Sequence changes in a minibinder against Legionella pneumophila ribosomal protein uL18

The target surface covered by the binder consisted of a set of β-strands and their adjoining loops, exposing a mixture of aromatic, aliphatic, polar and charged side chains. It belonged to uL18, a protein of the large ribosomal subunit of Legionella pneumophila. All structures and binding changes described here were predicted by computation, not observed experimentally.

Target sequence: MNKQNARHRRGLKAKALIRKTGRSRLVVYRSGVHIYSQIVKSDQLGDKVLVASSTIDKELRSSLTGKSKVEQASLVGQLLGKRAKAAGITQVAFDRAGYKYHGRVKALAEGAREAGLDF

Starting binder sequence: SAKLPAVLVFFYRKKEQGLITARQIISIIDILDANLKASDDEVVAVVRRRLGDKIADDLRAAYRRYDAEQAAAANQ

Backbone model:
């Protein structure tokens, strides 16, 4: 069995999925106090923000009071997913933007999935 | 601020073009997050002091782009 072909095939499959889907990307940015998320779509004319959600969002302010940073990130993700569904977006590619997948980043992603985003 | 999503998209594009690093974007976010109530001019001044003229000029361009887009939308 040719291990080189199997490894090459796996690499091409990952790249083809990102390129082929043309999927919007769910991008996450995190500070010490806040977490920000947006779904963006890139084309030859530039990047466009389709939906966004963050801990500075006025719609979330009362809901965030008294919650841990991880709980807040989950609510941000849930709101992002709700807004995405309202805009007709269900499938995205998750972009960690260099953060590890745990803590607030993971909680945001899981909240978005709970609200119906597929990734 | 309400401009933060537009600023993030602007700098995300520059990162994909190789003109800025992910670490620099994180630094920009930290400054913006610490100065959420400051005016655009005040934030640009902080970015200039901390991250240099080039990134500060890019931030001002992102703000100007956002303002132009809002003005165009209001006229439609």
């Amino acid at each position: 069995m040719n291990k080189q072909n199997a490894r090459h095939r796996r690499g091409l499959k990952a790249k083809a999925l990102i390129r082929k889907t043309g999927r919007s990307r769910l991008v996450v940015y995190r500070s010490g106090v806040h977490i920000y998320s947006q779904i963006v779509k890139s084309d030859q004319l530039g990047d466009k923000v389709l939906v966004a959600s963050s801990t500075i969002d006025k719609e979330l302010r009362s809901s965030l009071t008294g919650k841990s940073k991880v709980e807040q990130a989950s609510l941000v993700g849930q709101l992002l997913g709700k807004r995405a569904k309202a805009a007709g977006i269900t499938q995205v590619a998750f972009d960690r933007a260099g953060y590890k997948y745990h803590g607030r980043v993971k909680a945001l992603a899981e909240g978005a999935r709970e609200a119906g985003l597929d990734f | 601020s309400a401009k933060l999503p537009a600023v993030l998209v602007f700098f995300y594009r520059k990162k994909e073009q190789g003109l800025i690093t992910a670490r620099q974007i994180i630094s920009i976010i930290d400054i913006l997050d610490a100065n959420l109530k400051a005016s655009d001019d005040e934030v640009v001044a902080v970015v200039r002091r901390r991250l240099g003229d080039k990134i500060a000029d890019d931030l001002r361009a992102a703000y100007r782009r956002y303002d132009a887009e809002q003005a165009a939308a209001a006229n439609q």

The starting design, a helical minibinder of 76 residues, could not be placed reliably on the target. Each candidate was made from the best design at that point, termed the reference, and compared with it. All changes were in the binder.

1. L36M appeared neutral for predicted binding. The methionine, in a binder loop, only grazed target I56, so exchanging one hydrophobic side chain for another probably buried little additional surface. The starting design remained the reference.

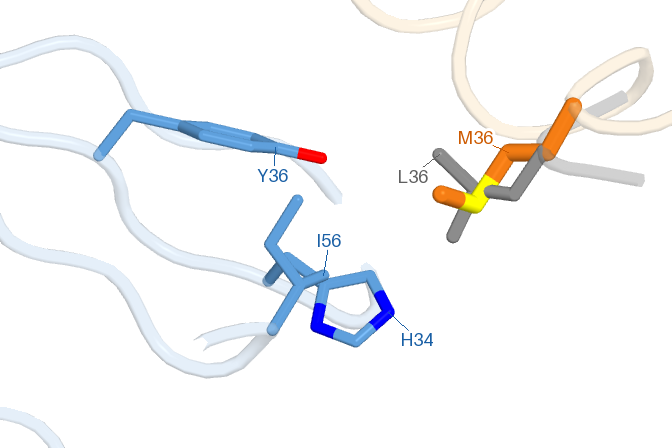
L36M is shown near target H34, Y36 and I56, with the old side chain in gray, the new one in orange and target residues in blue. Each close-up shows one of several predicted models, with close polar atoms joined by dashes; the description keeps to bonds found in a majority of the models.

2. Predicted binding strength for the D33W/L36N candidate was lower than for the reference. It replaced an acid in helix 2 with a bulky aromatic residue and made the nearby loop position polar. Neither design had a dependable bound arrangement, so contacts could not explain the decline, and neither change could be blamed individually. Both were dropped.

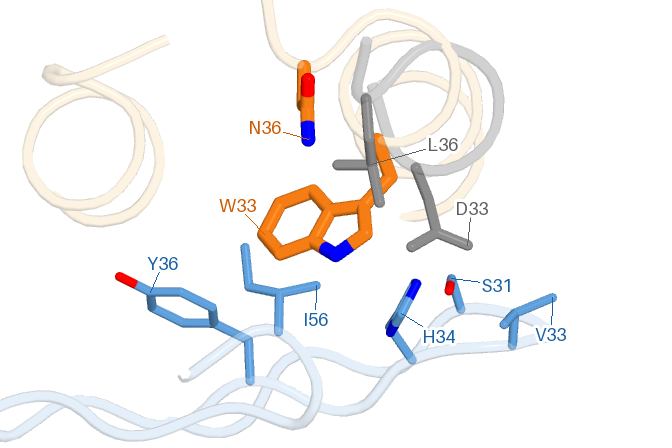
D33W/L36N is shown with target S31, V33, H34, Y36 and I56.

3. E42A roughly matched the reference in the computed ranking. Removing this negative charge from helix 3 left the binder's placement as uncertain as before, and the change was not retained.

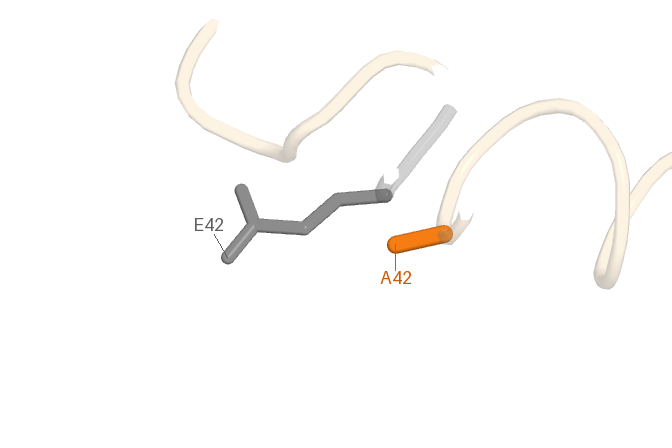
E42A is shown with no target residue near enough to be drawn.

4. S1N was predicted to be approximately binding-neutral. One small polar residue replaced another at the binder's amino terminus, and there was still no well-defined complex. Serine was kept.

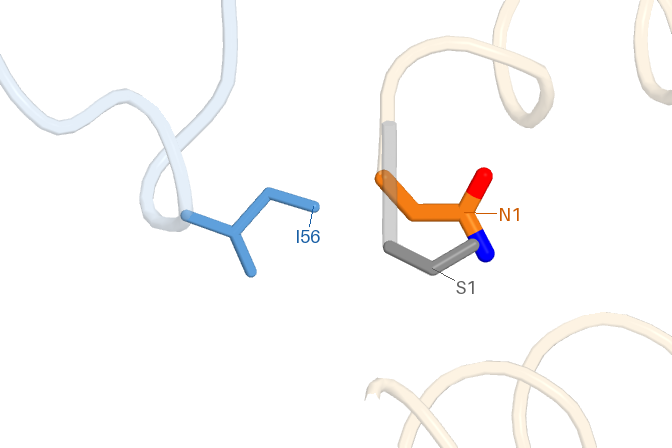
S1N is shown with target I56.

5. L4K was expected to make binding weaker. It put a positive charge in place of a hydrophobic side chain early in helix 1. Loss of a nonpolar surface may have mattered, but with the binder's position unresolved before and after, no particular contact could account for the result. Leucine was kept.

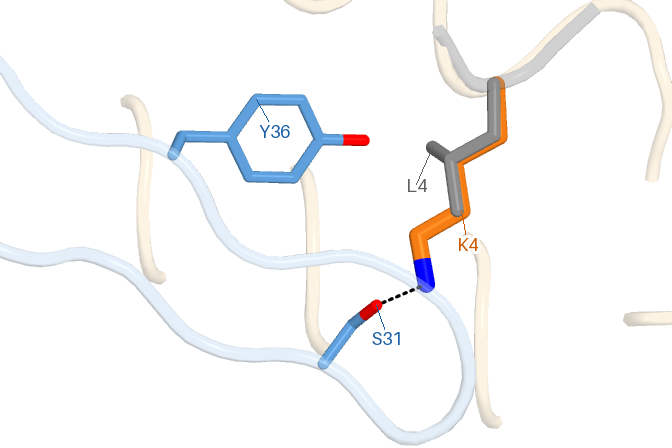
L4K is shown with target S31 and Y36, with the old binder superimposed on the new pose.

6. P5M appeared to boost predicted binding. The binder now took up a defined position, in which M5 of helix 1 packed against target Y36 and Q38 and made a backbone hydrogen bond to Q38. Methionine offers a long, flexible side chain that can lie across a strand surface, whereas proline is compact and restricts the backbone. Either better packing or a more accommodating backbone could have helped. This candidate became the reference.

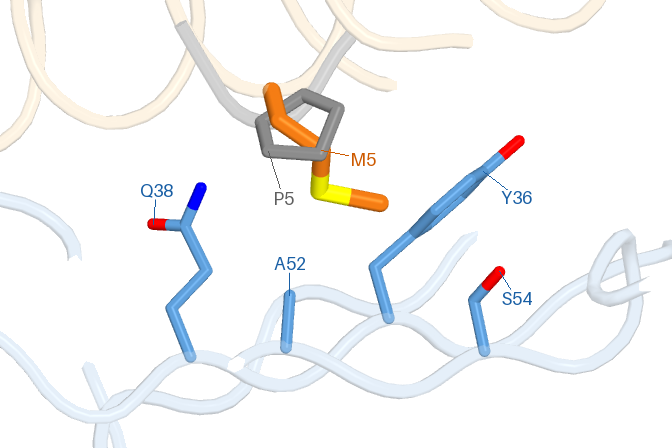
P5M is shown with target Y36, Q38, A52 and S54.

7. Computed binding strength for Y12H fell below that of the reference. Binder Y12, in helix 1, had rested against target V27 and V40 and formed a hydrogen bond with target D95. With histidine, the binder could no longer be positioned reliably. The smaller, more polar ring probably could not both cover the valines and reach the acid. Tyrosine was retained.

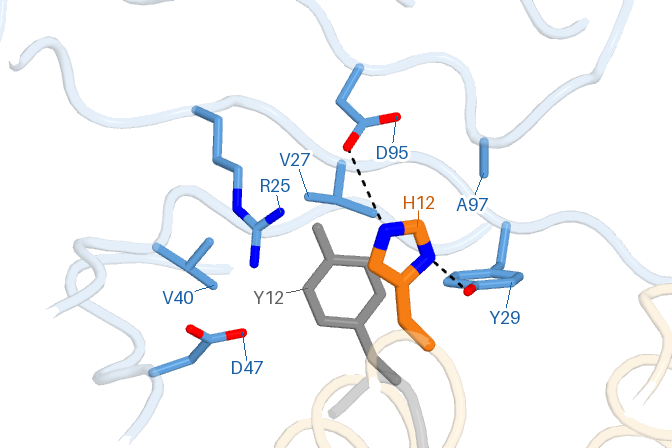
Y12H is shown with target R25, V27, Y29, V40, D47, D95 and A97.

8. I25F outperformed the reference in the prediction. The isoleucine in helix 2 had only brushed target Y29, whereas phenylalanine packed against it, plausibly because its broad ring reached farther. Elsewhere, binder R65 gained a hydrogen bond to the backbone of target L45, and binder K15 lost its salt bridge with target D95. The balance was favorable despite that loss, and I25F was carried forward.

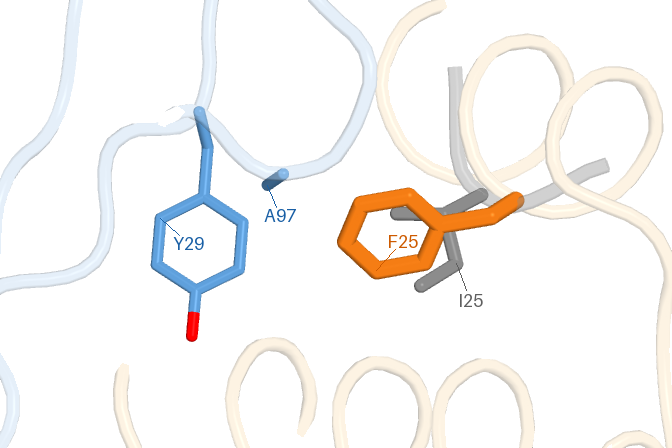
I25F is shown with target Y29 and A97.

9. R65K was essentially neutral for modelled binding. The arginine in helix 4 had donated a hydrogen bond to the backbone of target L45, while lysine made no persistent contact. That bond therefore seemed to contribute little, which also suggested that ring packing was the more important gain from I25F. The reference was unchanged.

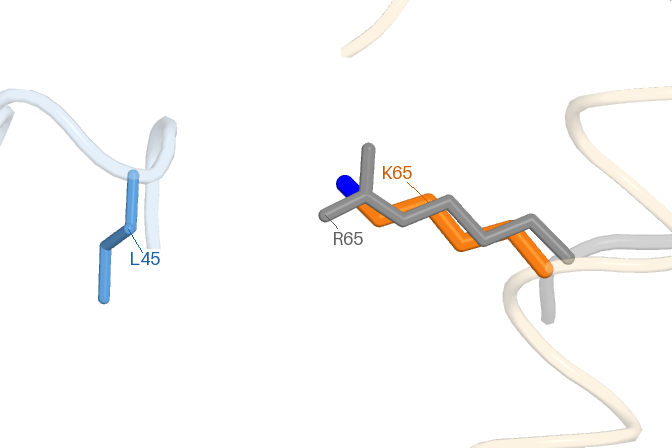
R65K is shown with target L45.

10. E16R was predicted to make binding much stronger. The glutamate in helix 1 had formed a salt bridge with target R25 but lay close to the like charge of target D95. Arginine instead formed a salt bridge with target D47, hydrogen-bonded to target S42 and packed against target R25. Although two positive groups were now close together, the new contacts and relief of the acid–acid repulsion apparently outweighed that cost. An existing salt bridge was thus a poor guide to the charge preferred at this mixed patch. E16R entered the reference.

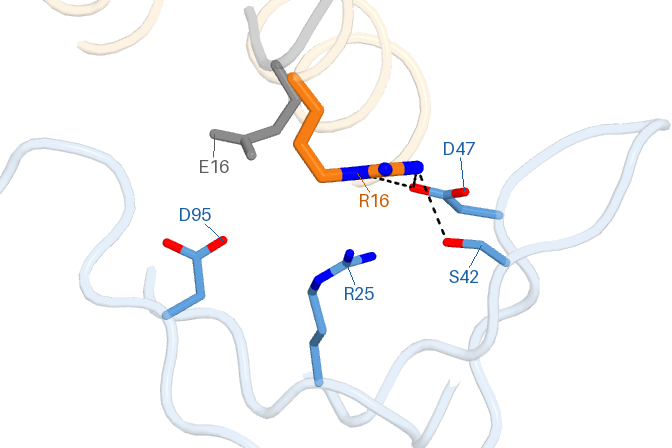
E16R is shown with target R25, S42, D47 and D95.

11. V9A appeared to compromise predicted binding. The valine in helix 1 had fitted against target V40, D47 and V49. Alanine made only glancing contact with these residues and with target Y29 and Q38, suggesting that a methyl group was too small to fill the space. The change was discarded.

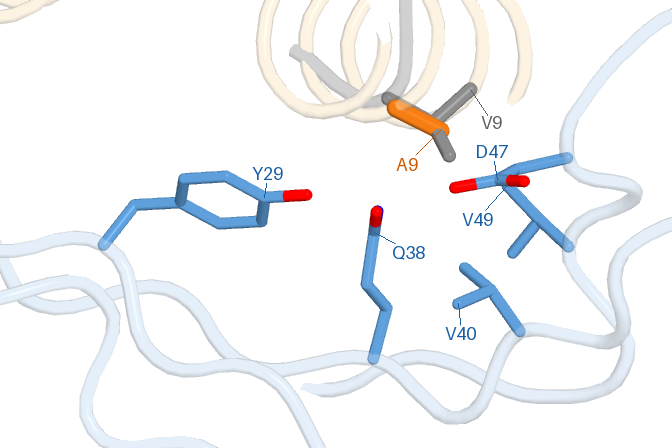
V9A is shown with target Y29, Q38, V40, D47 and V49.

12. Modelled binding strength for R16K was lower than for the reference. Lysine preserved the salt bridge with target D47 and the hydrogen bond to target S42. It remained near the positive charge of target R25 but no longer packed against that residue, and binder R13 lost a hydrogen bond to the backbone of target D43. Positive charge alone therefore seemed insufficient, and the flat guanidinium group of arginine may have supplied packing that lysine could not. Arginine stayed.

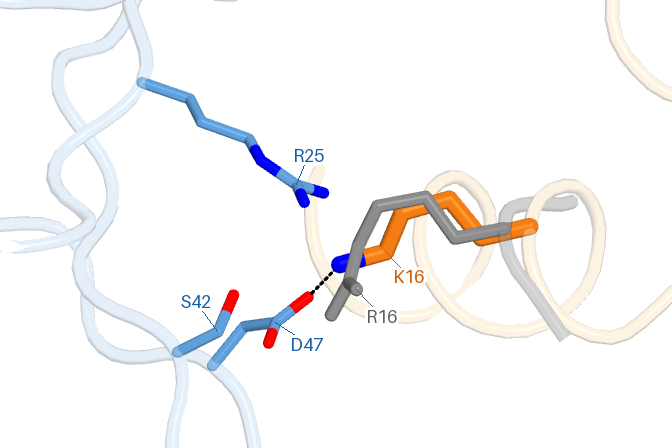
R16K is shown with target R25, S42 and D47.

13. V9F underperformed the reference in the computed comparison. Phenylalanine kept the contacts with target V40, D47 and V49 and also reached target K48. However, binder R13 lost its hydrogen bond to the target D43 backbone and its packing against target G46, while binder R16 lost its hydrogen bond to target S42. The larger ring probably displaced neighboring parts of the interface. Together with V9A, this pointed to a site suited to an intermediate size, and valine was kept.

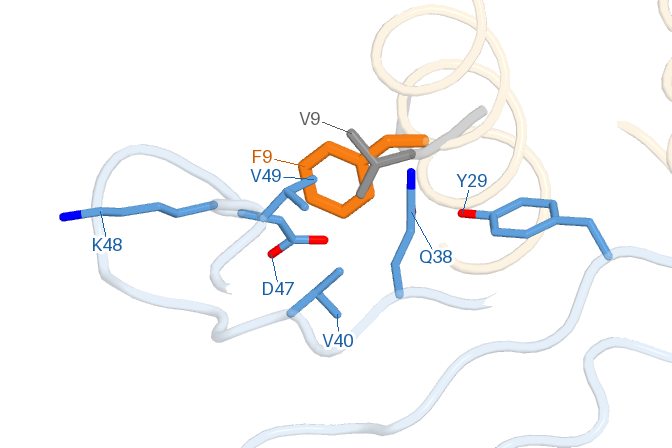
V9F is shown with target Y29, Q38, V40, D47, K48 and V49.

14. F25V was a loss for predicted binding. In the reference, the phenylalanine lay against target Y29 and, since E16R, target A97. Valine maintained no contact with the target, and binder K15 also lost its packing against A97. As with the original isoleucine, a shorter branched side chain seemed unable to span the gap. Phenylalanine was retained.

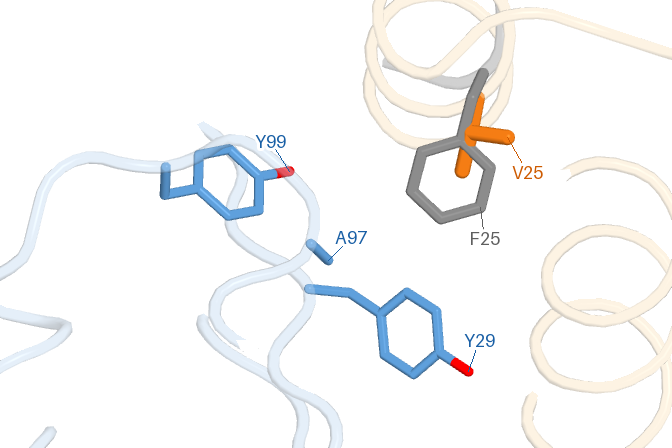
F25V is shown with target Y29, A97 and Y99.

15. L8W/I29F was expected to make binding much weaker. Binder L8, in helix 1, had packed against target Y29 and Y36, whereas tryptophan contacted target V27, Y29 and Q38. Position 29 in helix 2 met target Y29 with either side chain. Elsewhere, binder V9 lost its packing with target V40, binder Y12 its packing with target Y29, and binder R13 its hydrogen bond to the target D43 backbone. Enlarging both residues around the same tyrosine may have crowded helix 1 out of position, although their separate effects were unknown. Neither change was kept.

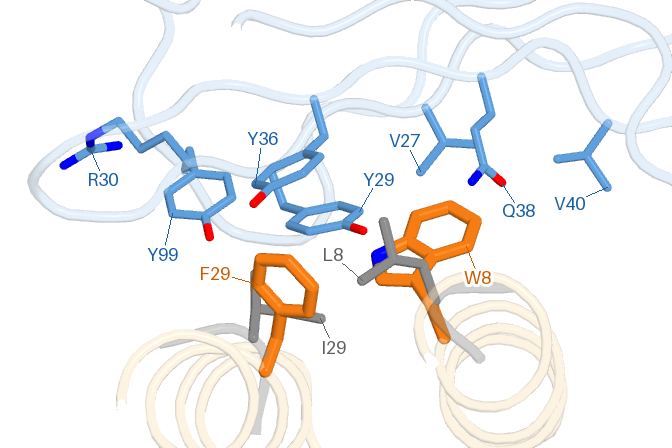
L8W/I29F is shown with target V27, Y29, R30, Y36, Q38, V40 and Y99.

16. I26F/D33S appeared to improve predicted binding. Both positions lay in helix 2. Phenylalanine preserved the isoleucine's packing against target Y99 and extended it to target G98. Serine kept the aspartate's hydrogen bonds to target S31 and Y36 and its packing against Y36, but no longer packed against target S31 or H34. The benefit could have come from broader coverage of the loop around the glycine, from making the same hydrogen bonds without burying a charge, or from both. Neither change was tested alone, and they were carried forward together.

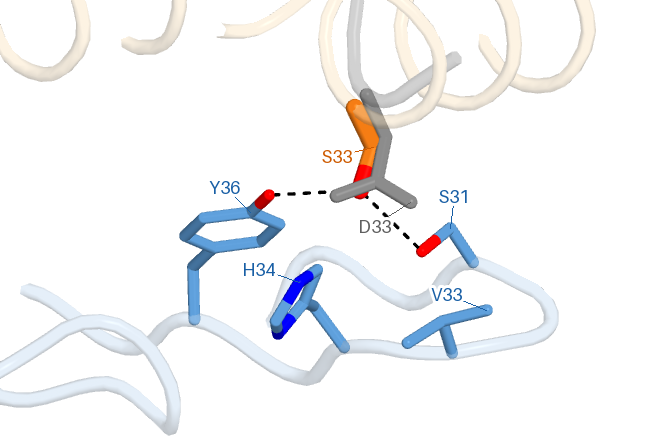
D33S is shown with target S31, V33, H34 and Y36.

The best design overall was candidate 16, which carried P5M/E16R/I25F/I26F/D33S. Its predicted binding was far better than that of the starting design, and its modelled interface was well defined.

Final binder sequence: SAKLMAVLVFFYRKKRQGLITARQFFSIIDILSANLKASDDEVVAVVRRRLGDKIADDLRAAYRRYDAEQAAAANQ

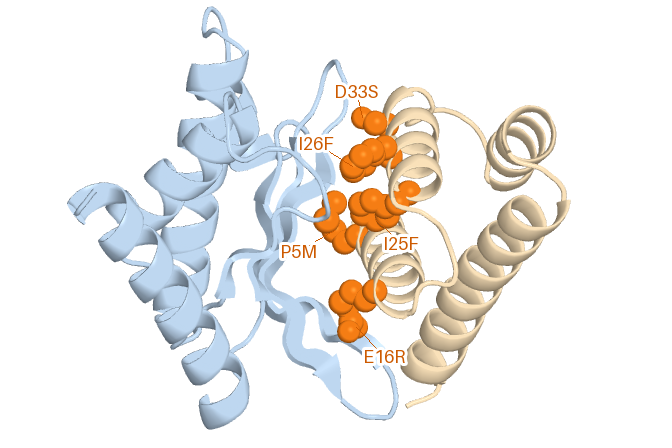
The whole final complex is shown with the target in pale blue, the binder in pale orange and side chains that differ from the start as orange spheres.

The predictions favored a binder that laid helices 1 and 2 across the target's strands and loops. Early in helix 1, they favored hydrophobic side chains of moderate size: L4 against target Y36, M5 against target Y36, Q38 and A52, L8 against target Y29 and Y36, and V9 against target V40, D47 and V49. Binder Y12 combined ring packing on target V27 and Y29 with a hydrogen bond to target D95. Farther along, binder K15 rested on target A97, and binder R13 and R16 formed salt bridges with target D47. Arginine was preferred to both glutamate and lysine at position 16, although its packing on target R25 and hydrogen bond to target S42 were not evident in the final model.

In helix 2, the predictions favored an aromatic ring at position 25 that could reach target Y29 and A97, with binder I29 also meeting that tyrosine. Binder F26, against target G98 and Y99, and binder S33, hydrogen-bonded to target S31 and Y36, were supported only as a pair. Among binder positions, the predictions disfavored lysine at 4, proline at 5, alanine or phenylalanine at 9, histidine at 12 and short branched residues at 25, as well as the combinations L8W/I29F and D33W/L36N. Added bulk tended to be favored where it closed a gap to the target and disfavored where it cost neighboring residues their contacts.